Point mutations in a nanobody against a Gallaecimonas STAS domain-containing protein

The target is a STAS domain-containing protein from Gallaecimonas, possibly a single domain of it: MSLDIRWQSPELQLAGTLDRNTVPGLWQRRASFVGLKTLAVNGLDKVDTAGLAVLLDLCERYPEVRVTGASERLKKLAELGDLEDILPIEHS

The starting nanobody, numbered sequentially rather than by an antibody scheme, is: EVQLVESGGGLVQAGGSLRLSCVASGINASLLIVAWYRQPPGNERDWVATIINTRTLYADSVKGRFTVSRDNAKNTLYLQMNSLEPEDTATYYCWDLSNNIWGQGTLVTVSS

A model of the two together, with the target as the first chain:
Amino acid sequence: MSLDIRWQSPELQLAGTLDRNTVPGLWQRRASFVGLKTLAVNGLDKVDTAGLAVLLDLCERYPEVRVTGASERLKKLAELGDLEDILPIEHS
Amino acid sequence: EVQLVESGGGLVQAGGSLRLSCVASGINASLLIVAWYRQPPGNERDWVATIINTRTLYADSVKGRFTVSRDNAKNTLYLQMNSLEPEDTATYYCWDLSNNIWGQGTLVTVSS
């Protein structure tokens, strides 16, 4: 169970598991993504509500960001939480 | 060196209310992303509610009955539980994302 974080400005790529066990590592780096425009999450196999919370924090911190590659699970979590207006998912 | 201490649990009749507190202490005790979880007897820990900055998220089973809030001046997270049901019986824990730590838990028992 691991999270791969790849920062290549202005794109942040997340892969693997984003849950309560892996989010602390991403949280500690949350201010380091200066200029973030694209949050690419197509590599996430697992996301829970802790993961969603950190994604929301990043989107509020970097208001120009768009979320790409969102899984159906992530879209469902955002819909169920009525969070689509603050999680800027980019559709294909 | 960050610690979380839950309190406010106890025995309550169905339909009643309780307010739980989670007090954070120590250096770097923020509470920007914090959550309540609960562990029913003999079961795994289930998510209840999360605060992220100014937003709140709730499990479907508690929406409309539970309200989470935060008092930053006191470094305290609250869980107001109304319309309690026997199925809400559990040990309630708070979790702080920044330090990846749990409190010790506070037991809530709801009798019918």

All structures here are computed, as is every verdict on whether binding rises, falls or holds; nothing is measured.

The first variant carries p.Leu57Phe in the nanobody's CDR2. Of the two, the starting design and this variant, the better predicted binder is the starting design, which remains the current lead. Leu57 rests against the target's loop residue Leu83. With phenylalanine, no reliable binding pose emerges, so the rigid ring may fit less well than a branched aliphatic chain.

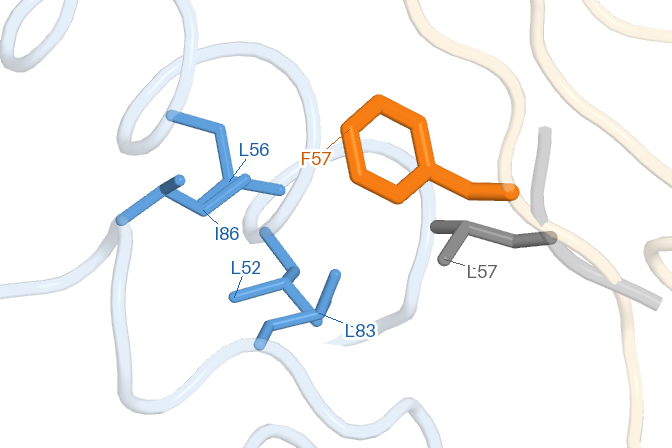
Close-up of p.Leu57Phe near target Leu56, Leu83 and Ile86, with the old side chain gray, the new one orange and target residues blue. These views use one predicted model apiece and draw its polar contacts as dashes; the text follows the consensus of the predictions, so the two can differ.

Taken on its own, p.Leu97Ile in CDR3 is predicted to disfavor binding and is dropped. Leu97 lies against the target's helical Val23 and Trp27, while the variant cannot be placed with confidence. Isoleucine is similarly hydrophobic but branches nearer the backbone, which suggests that shape matters here.

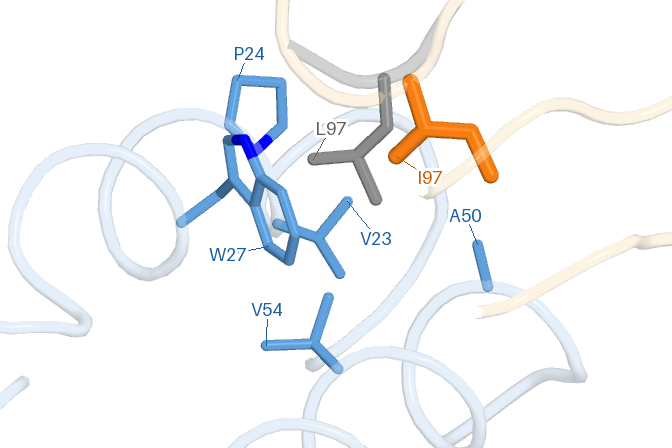
The p.Leu97Ile variant laid onto the earlier pose, near target Val23, Trp27 and Val54.

With the current lead as the baseline, p.Ile52Val in CDR2 raises predicted affinity. Ile52 touches the target's helical Ala53, Leu56 and Asp57. Valine keeps the hydrophobic partners but no longer reaches Asp57, and nanobody Ser98 loses its hydrogen bond to target Trp27. Withdrawing a nonpolar group from a carboxylate may help, although the contacts alone do not establish why. This variant becomes the current lead.

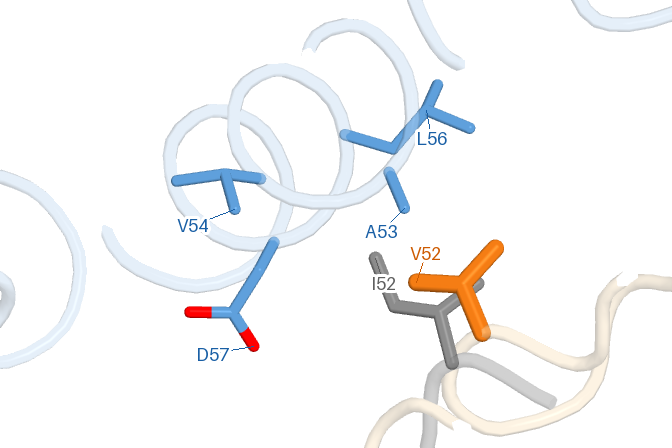
Close-up of p.Ile52Val with target Ala53, Val54, Leu56 and Asp57.

With p.Thr50Leu, also in CDR2, predicted binding stays put. Thr50 only grazes target Thr49 and Ala53, whereas leucine settles against Ala53. A closer hydrophobic contact does not necessarily bring a gain, and threonine is retained.

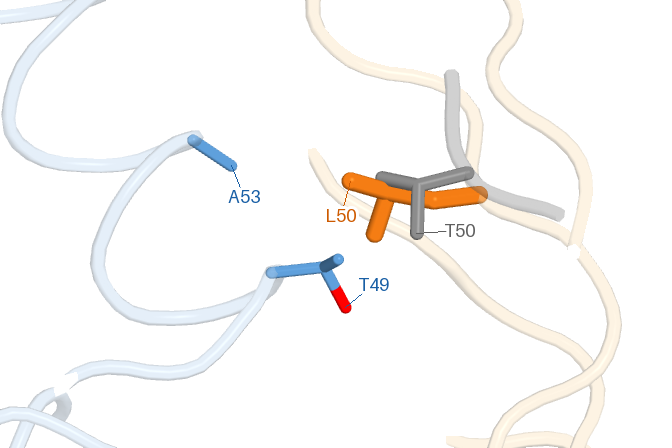
Close-up of p.Thr50Leu with target Thr49 and Ala53.

Between the current lead and the p.Asn100Leu variant, the prediction favors the lead. Asn100, in CDR3, sits against target Pro24. The variant binds in a different modelled pose, where leucine just brushes target Leu80. The small polar residue may help preserve the original orientation, and it stays.

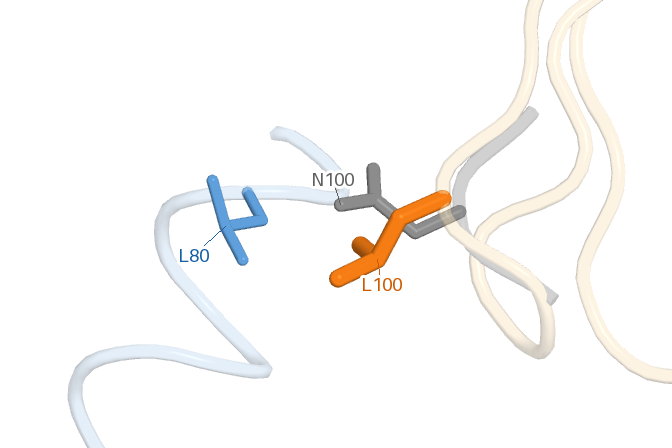
Close-up of p.Asn100Leu near target Leu80, with the old binder laid onto the new pose.

Tried again, now alongside Val52, p.Leu57Phe is predicted to disfavor binding strongly. Once more, leucine's contact with target Leu83 gives way to a complex with no dependable pose. Shortening residue 52 has apparently not made the ring acceptable, so the lead is unchanged.

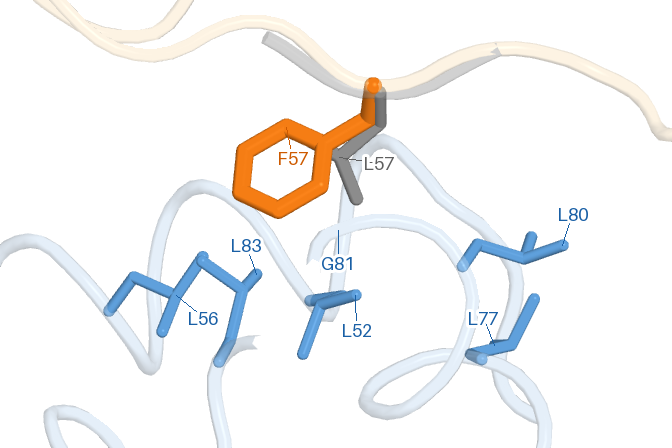
The p.Leu57Phe variant laid onto the earlier pose, near target Leu56, Leu80 and Leu83.

Relative to the current lead, p.Leu57Trp sharply lowers predicted affinity and is discarded. Tryptophan puts a still larger ring system where leucine meets target Leu83, and again the nanobody's position is uncertain. Both aromatic residues may be too bulky for this spot.

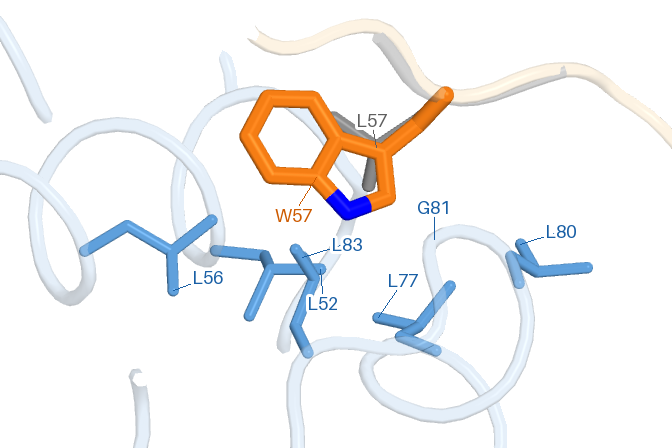
The p.Leu57Trp variant laid onto the earlier pose, near target Leu56, Leu80 and Leu83.

For p.Leu57Asn, predicted binding goes far down, with no convincing pose. Asparagine is close to leucine in size, but its amide is a poor partner for target Leu83. Together, the mutations here suggest a need for both moderate size and hydrophobicity. Leu57 stays.

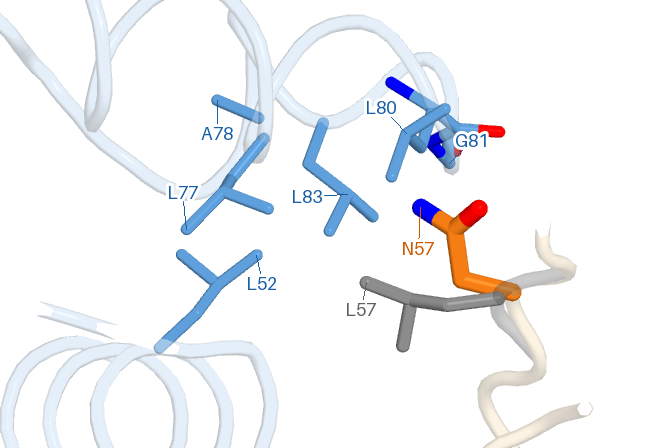
The p.Leu57Asn variant laid onto the earlier pose, near target Leu52, Leu80 and Leu83.

Of the current lead and the p.Ile33Phe variant, the better predicted binder is the lead, which is kept. Ile33, in CDR1, nestles among target Trp27, Ala53 and Val54. Phenylalanine keeps these and adds Ala50, but its neighbors are affected. Nanobody Ser98 trades packing against Trp27 for a hydrogen bond to it, Leu97 leaves target Val54, and Asn53 loses its hydrogen bond to target Glu60. The ring may disturb more than it contributes.

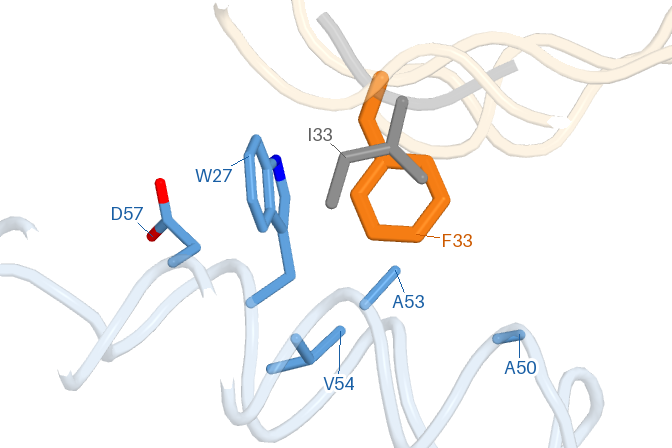
Close-up of p.Ile33Phe with target Trp27, Ala50, Ala53 and Val54.

By itself, p.Leu32Asp in CDR1 appears to favor binding in the prediction, and it joins Val52 in the current lead. Aspartate touches target Trp27 just as leucine does, and nanobody Ser98 regains its hydrogen bond to that tryptophan. A smaller, polar residue may suit this position, or the benefit may come indirectly through Ser98.

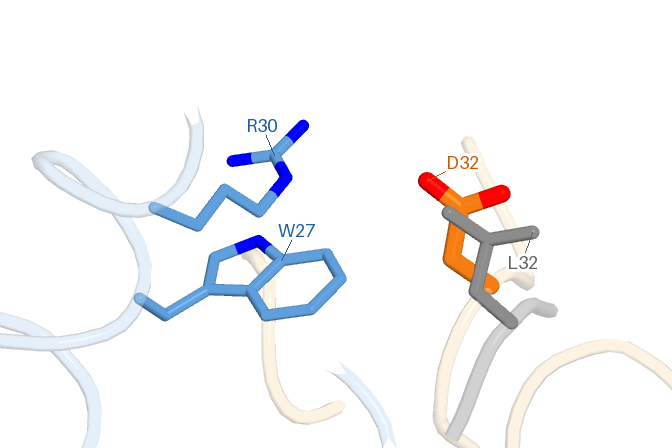
Close-up of p.Leu32Asp with target Trp27 and Arg30.

Against this new baseline, p.Asn53Lys in CDR2 lowers predicted affinity and is not kept. Asn53 hydrogen-bonds to target Asp57 and Glu60, while lysine lies against Glu60 and forms a salt bridge with it alone. Nanobody Trp47 gains a hydrogen bond to target Thr49, and Arg55 reaches target Leu83 and the backbone of Asp82. However, nanobody Asp32 and Ser98 lose interactions with Trp27, and Ile33 leaves target Val54. The longer side chain seems to secure its charge pair at the expense of the fit elsewhere.

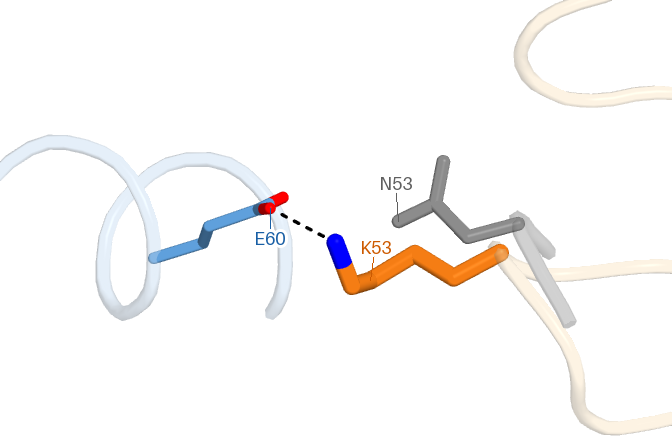
Close-up of p.Asn53Lys near target Glu60, with the old binder laid onto the new pose.

With p.Asn53Ile, predicted binding drops steeply and no trustworthy pose is found. Isoleucine's side chain cannot donate hydrogen bonds to target Asp57 or Glu60. Considered with lysine, this suggests that the acidic pair prefers a short polar partner, and Asn53 is retained.

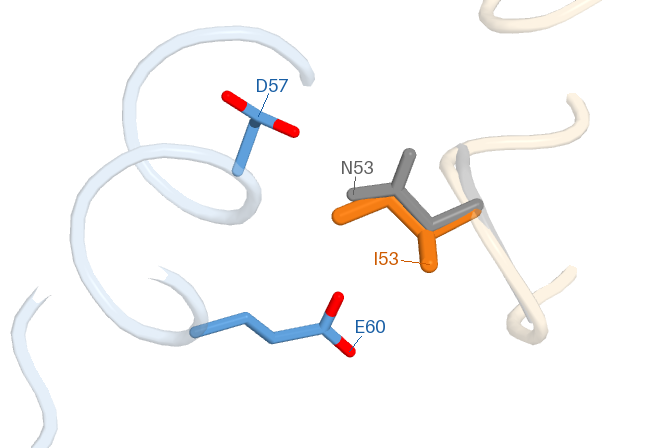
The p.Asn53Ile variant laid onto the earlier pose, near target Asp57 and Glu60.

Comparing the current lead with the p.Arg55Val variant, the lead is the better predicted binder and remains in place. In the lead, CDR2's Arg55 forms a salt bridge with target Glu60 and leans on the loop residue Ile86. Valine instead touches target Leu83, and nanobody Trp47 gains a hydrogen bond to target Thr49. These additions apparently do not replace arginine's charge and reach.

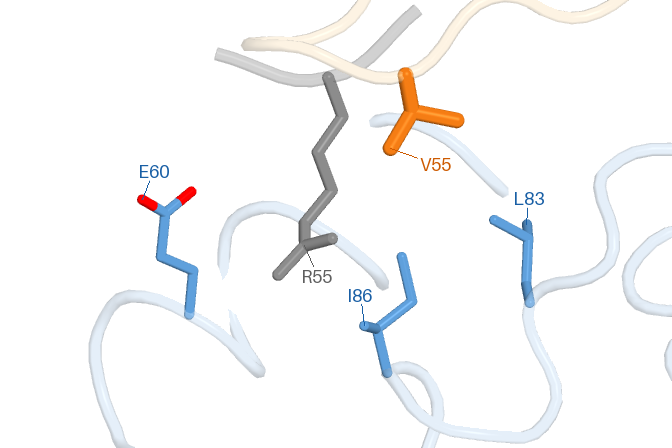
Close-up of p.Arg55Val with target Glu60, Leu83 and Ile86.

Taken alone, p.Leu97Glu is predicted to disfavor binding heavily and is set aside. Leu97 at this stage contacts target Val23, Trp27 and Val54, while the variant has no well-defined pose. Burying a carboxylate among those nonpolar groups would probably be costly. Given the isoleucine result, the site seems sensitive to both polarity and shape.

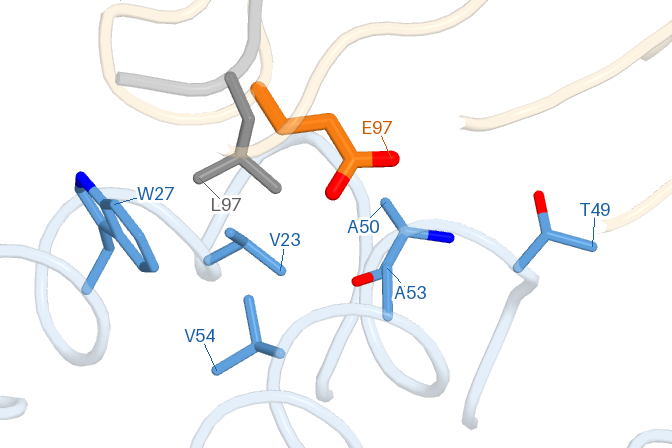
Close-up of p.Leu97Glu with target Val23, Trp27 and Val54.

With the current lead as the reference, p.Arg55Leu greatly lowers predicted affinity. Leucine preserves the contact with target Ile86 but cannot form the Glu60 salt bridge. Although nanobody Trp47 again bonds to target Thr49, Val52 loses target Leu56 and Asn53 loses its hydrogen bond to target Asp57. Both hydrophobic replacements point to the value of the charge, and the disruption nearby may explain leucine's larger penalty. Arg55 stays.

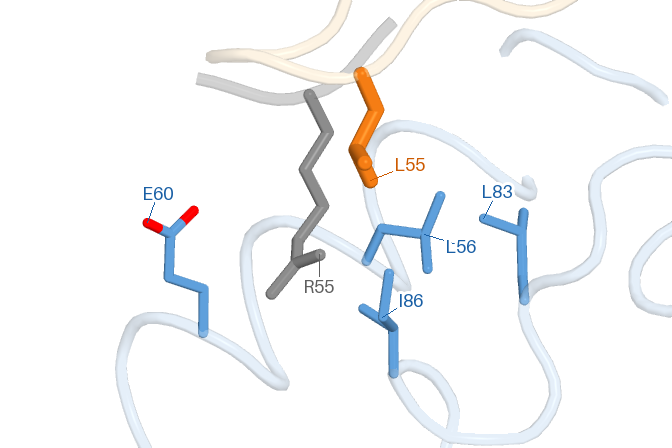
Close-up of p.Arg55Leu with target Leu56, Glu60 and Ile86.

For p.Asp32Ser, predicted binding holds about level, so the lead keeps aspartate. Serine makes only a glancing contact with target Trp27, and nanobody Trp47 picks up the hydrogen bond to target Thr49. The earlier gain at position 32 therefore seems to need no negative charge; being small and polar may be enough.

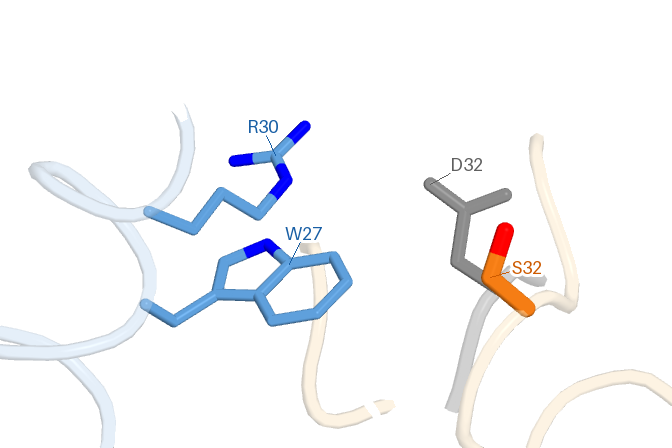
Close-up of p.Asp32Ser with target Trp27 and Arg30.

Of the current lead and the p.Trp95Gly variant, the better predicted binder is the variant, which takes over as lead. Trp95, in CDR3, presses against target Arg20 and Ala50, whereas glycine makes no steady contact. Nanobody Leu97 shifts from target Val23 to Ala50, and new hydrogen bonds join nanobody Tyr37 to target Thr49 and nanobody Asn100 to target Asn21. In exchange, nanobody Val52 loses Leu56 and Asn53 loses its bond to Glu60. Removing the large ring may let the surrounding residues seat more favorably.

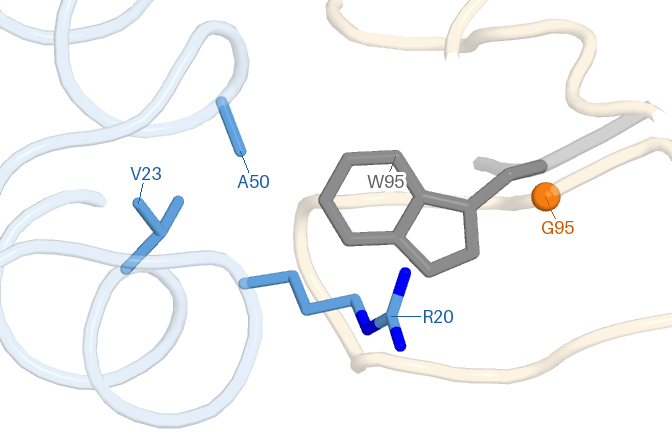
Close-up of p.Trp95Gly with target Arg20, Val23 and Ala50.

The best design overall carries p.Leu32Asp/p.Ile52Val/p.Trp95Gly. It is predicted to bind far better than the starting nanobody, with a confidently modelled interface. Its sequence is: EVQLVESGGGLVQAGGSLRLSCVASGINASLDIVAWYRQPPGNERDWVATIVNTRTLYADSVKGRFTVSRDNAKNTLYLQMNSLEPEDTATYYCGDLSNNIWGQGTLVTVSS

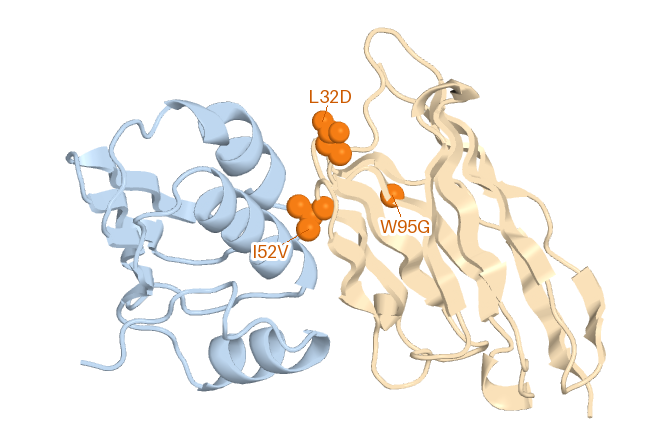
The whole final complex, with the target pale blue, the nanobody pale orange and side chains that differ from the start as orange spheres.

For this target, the predictions favor modest aliphatic side chains against the hydrophobic surface. In the final model, nanobody Ile33 and Val52 meet target Trp27 and Ala53, Leu97 meets Ala50, and Leu57 meets Leu56 and Leu83. The target's acidic patch favors a short hydrogen-bond donor and a long cation, supplied by nanobody Asn53 at Asp57 and Arg55 at Glu60. Small polar residues suit nanobody position 32, beside Trp27, and position 100, which bonds to target Asn21. Nanobody Ser98 also touches Trp27, while framework Tyr37 and Trp47 engage target Thr49 and Trp102 covers target Arg20, though none of these was mutated.

The predictions argue against aromatic rings at nanobody positions 33 and 57, asparagine at 57, isoleucine or glutamate at 97, lysine at 53, and the hydrophobic replacements tried at 53, 55 and 100. They favor glycine over tryptophan at 95. Every mutation carried forward makes a side chain smaller, which suggests that this surface rewards a close, uncrowded fit more than added bulk.